The target is a Rhodococcus protein carrying the signature motif of HNH endonucleases, and the sequence used here may be just one domain of it.

Target sequence: MTRISTVEDRFFDKLSESSTGCWRWIARRDRDGYGQFRVNRRTVVAHRWAYEFLVGEIPEGLVLDHLCRERSCVNPFHLDPVTVAENVRRAQRPDLLTHCANRHPWTPESLYLPPRGGRVCRLCNRRRRGRQAAPS

The binder is an 86-residue minibinder, which starts as: MRGRRISKRAFRELLERLLRKYSGDDPDDRDRAAYLRAALRAVERYEGDGFDDFREVRFLLLNVPAPVSSRTFIDMLREIFRELRR

This is the structural model for those sequences.
């Protein structure tokens, strides 16, 4: 069966990784530096599309905070859906990309992206880490 | 891809097929193989018998704890999604 070019293929074509783990959008960006992605003859915000594709629906009223402070980044591990108020407050916490609120490093072992959005640090929740093996 | 399904066995077989494709000695093949082995471990730990929508596959692959570069991670996601469409 012949593969056709899909929206997902076009999305992956527009990424360039950085040394910080960012997935930089290399296609068109708006004036504020956010990626623009053409989907079904409409232009959408690339990082929102990426989050919904890879992680899940962004709850109504929430915005995606770029924890890496790189506006062109679409890496879902660098994005967190938050209220506008929380987004503003977090602008003063640049360490959130590399560490959780309790200063545990984000590593493949500590970082979990739940389907409802957000970030979970397995080290902050020792009971949850022990239950991580629990199937749910 | 909404509404498509893949059994745990079929998904394991897909990942195993890709792993055999990247059996060379070059660093790119080794990195891809490392991700695929970690993904196979994640599939082995998955307690369902299949994935009812491809969101669960995407979620599993996203959370694979493999120490590979972002480039390798991106490339493997892209290729696995391509295979899932076949």
């Amino acid at each position: 069966m012949t593969r056709i070019s899909t929206v997902e293929d076009r999305f992956f074509d527009k990424l360039s990784e950085s040394s910080t783990g960012c997935w930089r959008w290399i296609a068109r960006r708006d004036r504020d530096g956010y990626g623009q992605f053409r989907v079904n003859r409409r232009t959408v915000v690339a990082h929102r599309w990426a989050y919904e594709f890879l992680v899940g629906e962004i709850p109504e009223g929430l915005v995606l905070d770029h924890l890496c402070r790189e506006r062109s980044c679409v890496n879902p591990f660098h994005l967190d859906p938050v209220t506008v108020a929380e987004n503003v407050r977090r602008a003063q916490r640049p360490d959130l990309l590399t560490h959780c609120a309790n200063r545990h490093p984000w590593t493949p072992e500590s970082l979990y992206l739940p389907p409802r959005g957000g970030r979970v640090c397995r080290l902050c929740n020792r009971r949850r880490r022990g239950r991580q093996a629990a199937p749910s | 891809m909404r509404g498509r399904r893949i059994s745990k066995r079929a998904f394991r077989e897909l990942l195993e097929r890709l792993l055999r494709k990247y059996s060379g000695d070059d660093p790119d093949d080794r990195d891809r193989a490392a991700y695929l082995r970690a993904a196979l471990r994640a599939v082995e730990r998955y307690e369902g018998d299949g994935f009812d929508d491809f969101r669960e596959v995407r979620f599993l692959l996203l959370n694979v704890p493999a120490p590979v570069s972002s480039r390798t991670f991106i490339d493997m996601l892209r290729e696995i999604f391509r295979e899932l469409r076949r």

The site on the target combines hydrophobic side chains (Phe12, Leu15, Trp23, Phe53, Leu54, Val55, Pro76, Phe77) with acidic ones (Glu8, Asp9, Asp13, Glu17), beside a loop containing Leu113. The starting binder meets it with helices 3 and 4. Each round edits the incumbent, the best design so far, and is judged against it. All structures and outcomes here are computed predictions, untested by experiment.

## Round 1: E47K/P65E/F81L

The binder's Glu47 has no steady target contact, Pro65 grazes the target's Pro108, and Phe81 rests against the target's Phe12, Phe53 and Leu54. The variant is predicted to bind far less strongly, and it cannot be placed reliably on the target. A smaller leucine may underfill that aromatic patch, but the two charge changes could also be responsible.

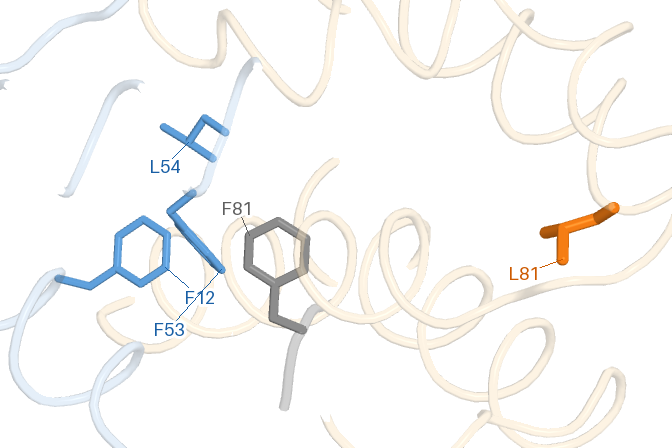
F81L beside the target's Phe12, Phe53 and Leu54, with the old side chain gray, the new one orange and target residues blue. Dashes in these pictures mark polar contacts in a single prediction; the discussion ignores those that don't recur across predictions.

## Round 2: R58L/N63Y/R85Y

The binder's Arg58 and Asn63 hydrogen-bond to the target backbone at Phe53 and Leu113 respectively, and Arg85 forms a salt bridge with the target's Glu8. If these edits are introduced, binding is predicted to weaken. The binder shifts: Leu58 meets the target's Phe77, Tyr63 brushes its Thr107, and Tyr85 finds no lasting partner. Losing those polar anchors plausibly outweighs the new packing.

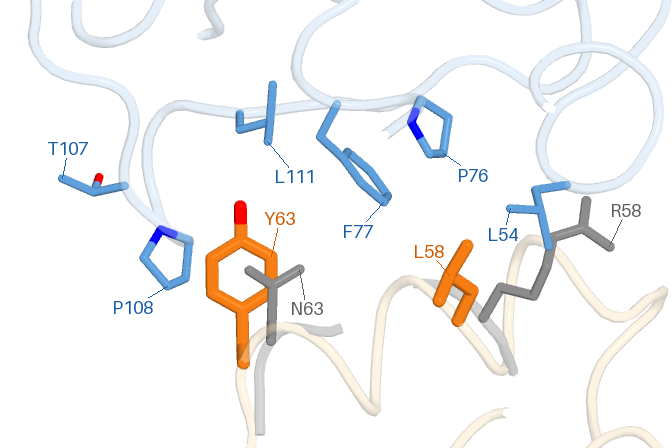
R58L and N63Y with the target's Leu54, Phe77, Thr107 and Leu111.

## Round 3: P65S

The binder's Pro65, in helix 3, only grazes the target's Pro108. The P65S variant shows better predicted binding and becomes the incumbent. Ser65 has no steady target contact, so its contacts do not explain the gain. Proline lacks the backbone NH that helices use for hydrogen bonding, and removing it may let this helix settle.

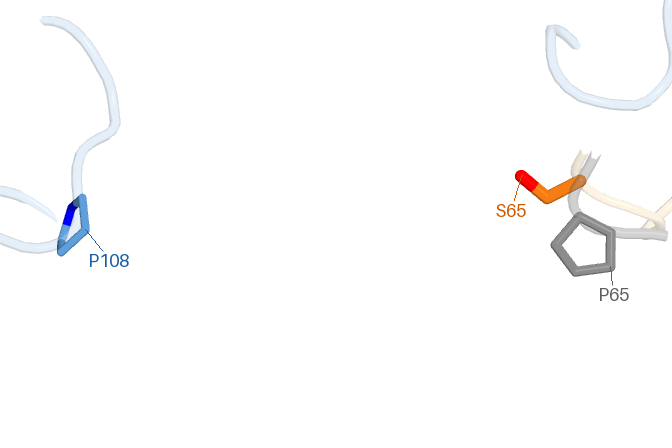
P65S near the target's Pro108.

## Round 4: A66I

The binder's Ala66, also in helix 3, makes no lasting contact with the target. The A66I variant is expected to bind far less strongly. Ile66 just reaches the target's Pro108. Elsewhere, the binder's Arg58 gains the target's Leu54, while its Phe81 loses the target's Phe12. In this setting, the extra bulk may disturb how the binder sits.

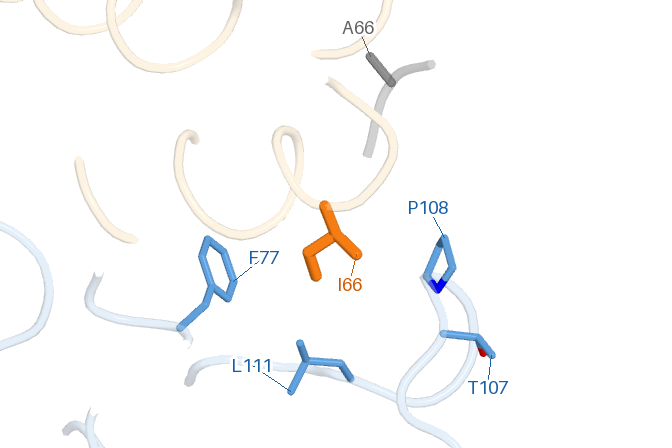
A66I with the target's Phe77, Thr107, Pro108 and Leu111.

## Round 5: F59S/L62F/A66I

In the incumbent, Phe59 leans on the target's Val55, Leu62 lies against the target's Leu54, Pro76 and Phe77, and Ala66 has no steady partner. With these edits, binding is expected to improve, and all three are carried forward.

Phe62 keeps the leucine's partners and adds the target's Trp23 and Val55, while Ser59 and Ile66 touch only lightly. The binder's Ser65 gains a hydrogen bond to the target's Arg122. The broad ring at 62 probably fills the hydrophobic surface better, perhaps helped by the smaller residue at 59. A66I was harmful alone, so its effect may depend on its neighbours, or they may simply outweigh it.

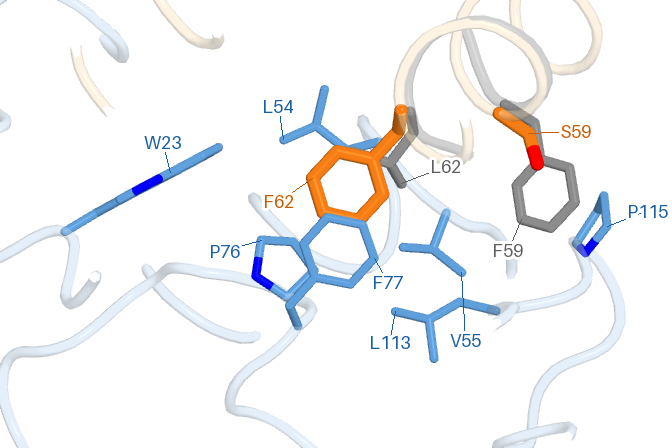
L62F and F59S with the target's Trp23, Leu54, Val55, Pro76 and Phe77.

## Round 6: N63M/S70K/F73G/R82Y

The binder's Asn63 hydrogen-bonds to the target's Leu113 backbone and Arg122. Ser70 touches the target's Glu17, Phe73 covers its Trp23 and Phe77, and Arg82 pairs with its Asp9. This variant shows much poorer predicted binding.

Met63 meets the target's Leu111 and Leu113, Lys70 stays against Glu17, and Tyr82 lies on the target's Arg3, but Gly73 loses contact. Salt bridges from binder positions 82 and 85 disappear. Those losses may contribute, as may glycine, which leaves a gap and tends to destabilize helices.

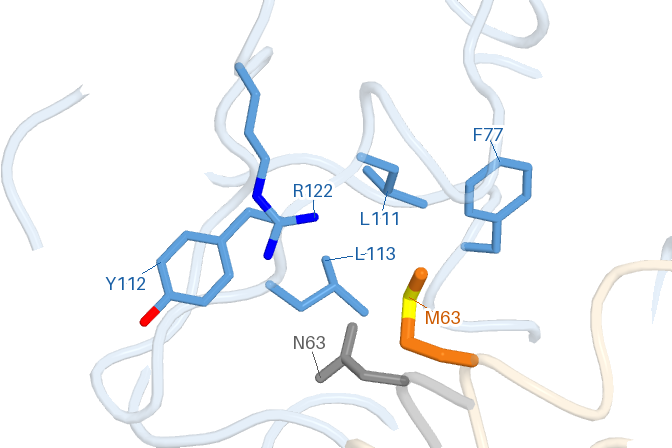
N63M with the target's Leu111, Tyr112, Leu113 and Arg122.

## Round 7: N63L/S70A/R71K/F73Q

The binder's Asn63, Ser70 and Phe73 begin with the same partners as in round 6, and Arg71 forms a salt bridge with the target's Glu17. The variant is predicted to bind more strongly and takes over as incumbent.

Gln73 still lies against the target's Trp23 and now hydrogen-bonds to it and to Asn75. Ala70 fits against the target's Glu17 and Gly21, Lys71 touches Glu17 without the salt bridge, and Leu63 skims the target's Leu113. The binder's Ser59 gains hydrogen bonds to the target backbone at Leu54 and Val55, and Ile66 reaches the target's Phe77. These gains may outweigh the bonds lost at binder positions 63 and 65, though no single edit can be credited.

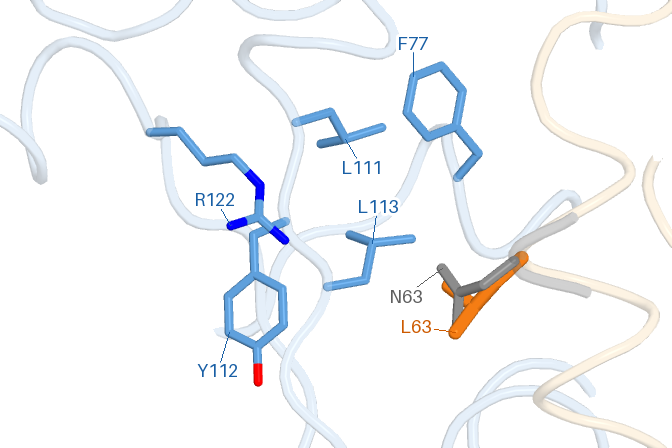
N63L with the target's Leu111, Tyr112, Leu113 and Arg122.

## Round 8: R2S

The binder's Arg2 sits in a loop with no steady target contact. If R2S is introduced, predicted binding stays about the same, and the incumbent remains. Ser2 also stays clear of the target, which likely explains why this charge matters little.

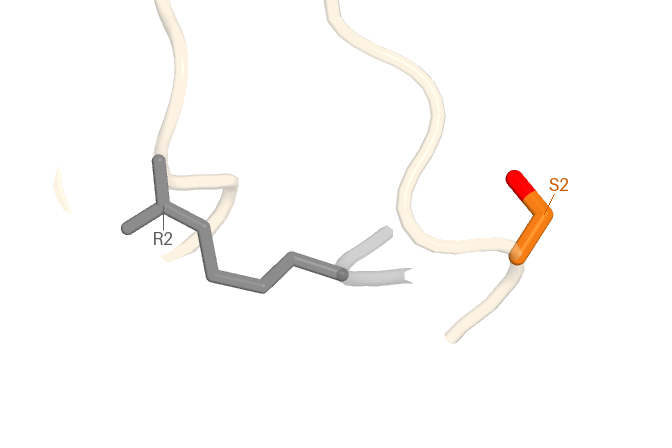
R2S, with no target residue near enough to draw.

## Round 9: S59T/F81H/R85Y

The binder's Ser59 bonds to the target backbone at Leu54 and Val55, Phe81 sits among the target's Phe12, Phe53 and Leu54, and Arg85 pairs with its Glu8 and Asp9. The variant shows much poorer computed binding.

The binder moves, Thr59 loses the hydrogen bonds, and Tyr85 again has no partner. His81 touches the target's Glu8 and Phe53 but leaves Phe12 and Leu54. Histidine is probably too polar for this patch, and tyrosine cannot replace arginine's charge.

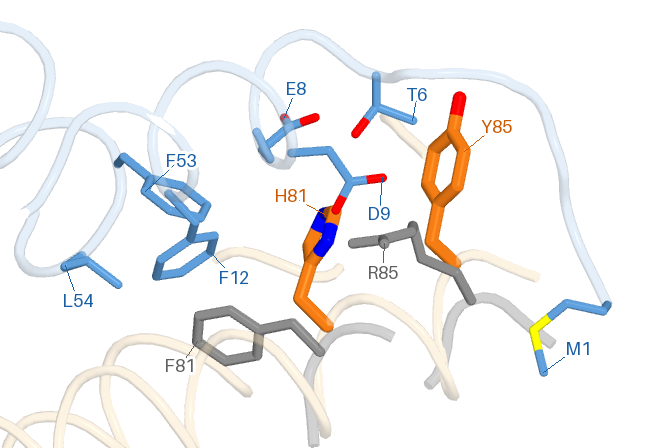
F81H and R85Y with the target's Glu8, Asp9, Phe12, Phe53 and Leu54.

## Round 10: D26S/E47P/D49H

The binder's Asp26, Glu47 and Asp49 are loop residues without lasting target contacts. The variant is predicted to bind about as strongly, so the incumbent stays. None of the replacements engages the target either, suggesting that these loops tolerate change.

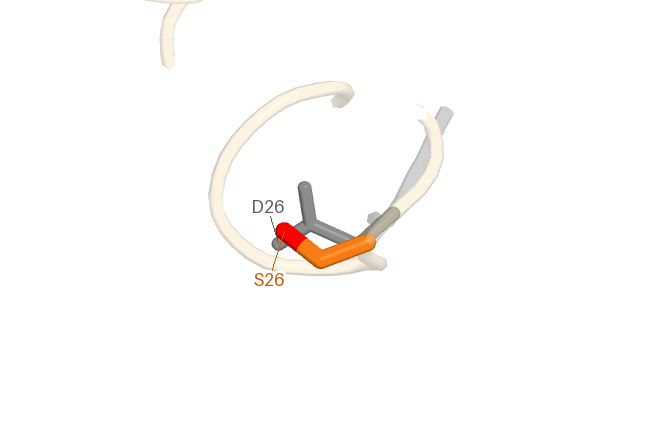
D26S, with no target residue within drawing range.

## Round 11: R58F/S59I/R85H

The binder's Arg58 and Ser59 hold the target backbone from Phe53 to Val55, while Arg85 pairs with the target's Glu8 and Asp9. With these edits, binding is predicted to weaken sharply.

Ile59 barely reaches the target, and His85 has no steady contact. Phe58 settles on the target's Leu54, Val55 and Pro76, while the binder's Phe62 loses the target's Trp23, Leu54 and Val55. The new ring seems to compete with Phe62 for the same surface, and the hydrogen bonds and salt bridges go unreplaced.

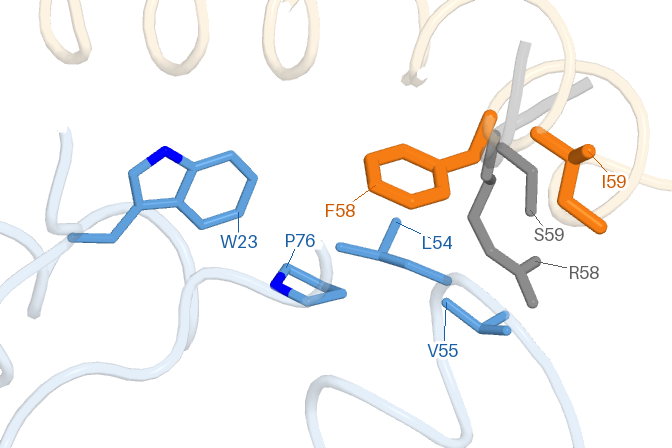
R58F and S59I with the target's Trp23, Leu54, Val55 and Pro76.

## Round 12: R58K/S59A/A70P/I74V

The binder's Arg58 and Ser59 bond to the target backbone as before. Ala70 touches the target's Glu17 and Gly21, and Ile74 lies on its Leu15, Glu17 and Trp23. The variant shows far poorer predicted binding.

Lys58, Pro70 and Val74 all keep their predecessors' partners. Ala59, however, loses contact, and the binder's Phe62 and Ile66 give up some packing. The missing serine hydroxyl may loosen helix 3, although these modest contact changes do not fully explain so large a drop.

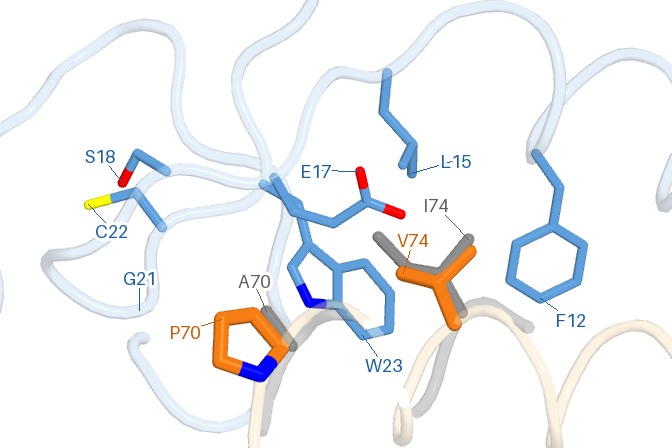
I74V and A70P with the target's Phe12, Leu15, Glu17, Gly21 and Trp23.

## Round 13: R58L/Q73E/I74M/L77E

The binder's Arg58 bonds to the target's Phe53 backbone. Gln73, Ile74 and Leu77 surround the target's Trp23, with Leu77 also touching its Phe12. The variant is expected to bind far less strongly, and no dependable complex emerges. Placing glutamates against hydrophobic residues on an already acidic surface is a plausible cause, since burying an unpaired charge is costly.

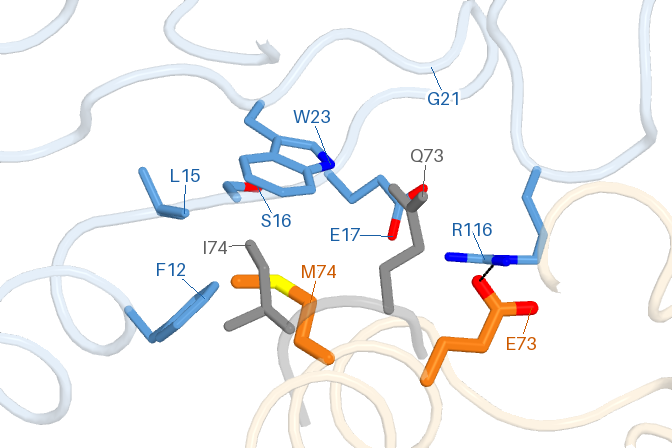
I74M and Q73E with the target's Phe12, Leu15, Glu17 and Trp23.

## Round 14: R58W/I74K/R78N/R82V

The binder's Arg58 holds the target's Phe53, and Ile74 covers its Leu15 and Trp23. Arg78 and Arg82 form salt bridges with the target's Asp13 and Asp9 respectively. If these edits are made, binding is expected to weaken greatly. The binder's placement is uncertain, but the edits remove partners for those acids and put a charge at a largely hydrophobic position, and either could be damaging.

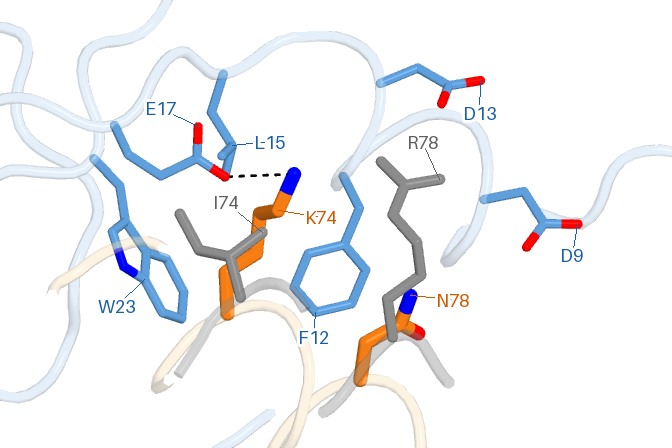
I74K and R78N with the target's Phe12, Asp13, Leu15 and Trp23.

## Round 15: L63Y/I74V/R82W

The binder's Leu63 skims the target's Leu113, Ile74 rests on its Leu15, Glu17 and Trp23, and Arg82 pairs with its Asp9. The variant shows much poorer modelled binding, with no trustworthy pose to inspect. Each edit has appeared in similar form in a lower-ranked design, so the cause could be bulk at 63, a shorter side chain at 74 or lost charge at 82.

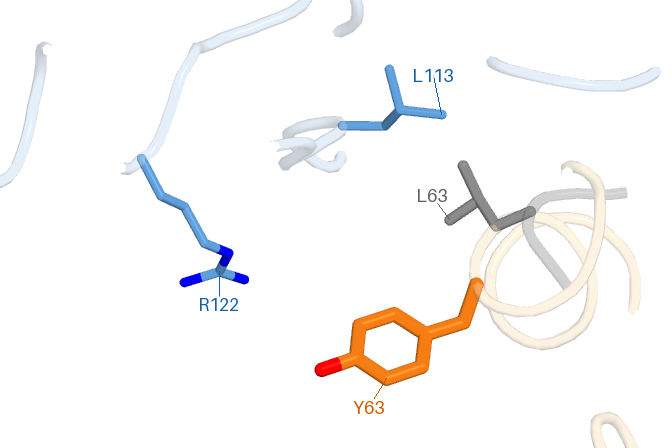
L63Y near the target's Leu113 and Arg122.

## Round 16: A70S/L77I/R85H

The binder's Ala70 touches the target's Glu17 and Gly21, Leu77 lies on its Phe12 and Trp23, and Arg85 pairs with its Glu8 and Asp9. The variant is predicted to bind far less strongly.

Ser70 adds a hydrogen bond to the target's Ser18 backbone, Ile77 trades the target's Phe12 for its Phe77, and His85 makes only glancing contact. The binder shifts, and Ser59 loses its bonds to the target backbone. The new hydrogen bond apparently cannot make up for these losses.

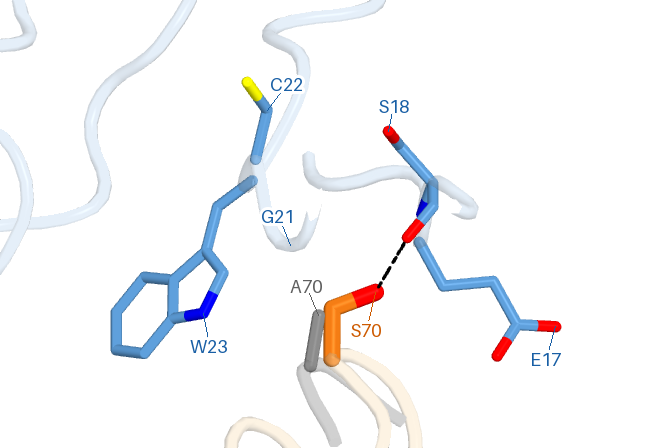
A70S with the target's Glu17, Ser18, Gly21 and Trp23.

## What the predictions favor

The best design is the incumbent from round 7, carrying F59S/L62F/N63L/P65S/A66I/S70A/R71K/F73Q. It has a confidently modelled interface and is predicted to bind far better than the starting design.

Final sequence: MRGRRISKRAFRELLERLLRKYSGDDPDDRDRAAYLRAALRAVERYEGDGFDDFREVRSLLFLVSIPVSAKTQIDMLREIFRELRR

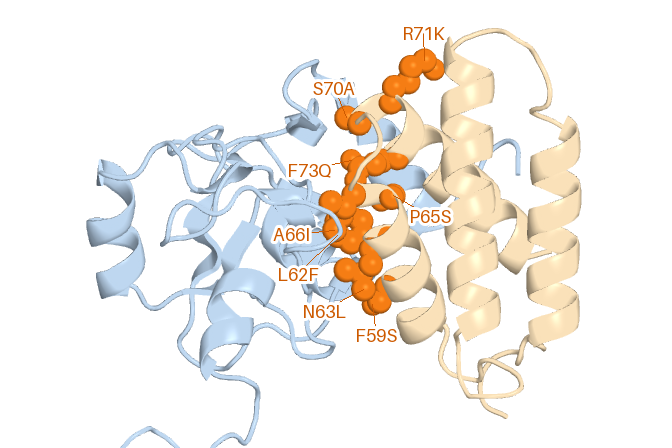
The final complex, with the target pale blue, the binder pale orange and side chains that differ from the start as orange spheres.

Most edits were tested in groups, so preferences at individual positions are inferences. The predictions favor a hydrophobic centre, with the binder's Phe62, Ile74, Leu77 and Phe81 covering the target's Phe12, Leu15, Trp23, Phe53, Leu54, Val55 and Phe77. Around it they favor hydrogen bonding: Arg58 and a small Ser59 for the target backbone at Phe53 to Val55, and Gln73 for the target's Trp23 and Asn75. Arginines at binder positions 78, 82 and 85 suit the target's Glu8, Asp9 and Asp13, and every variant that replaces one has weaker predicted binding.

The predictions argue against proline at binder position 65, isoleucine at 66 without accompanying changes, hydrophobic replacements at 58, charges at 74 or 77, and a smaller or more polar residue at 81. Loop positions away from the interface appear tolerant, but the changes tried there alone bring no predicted gain.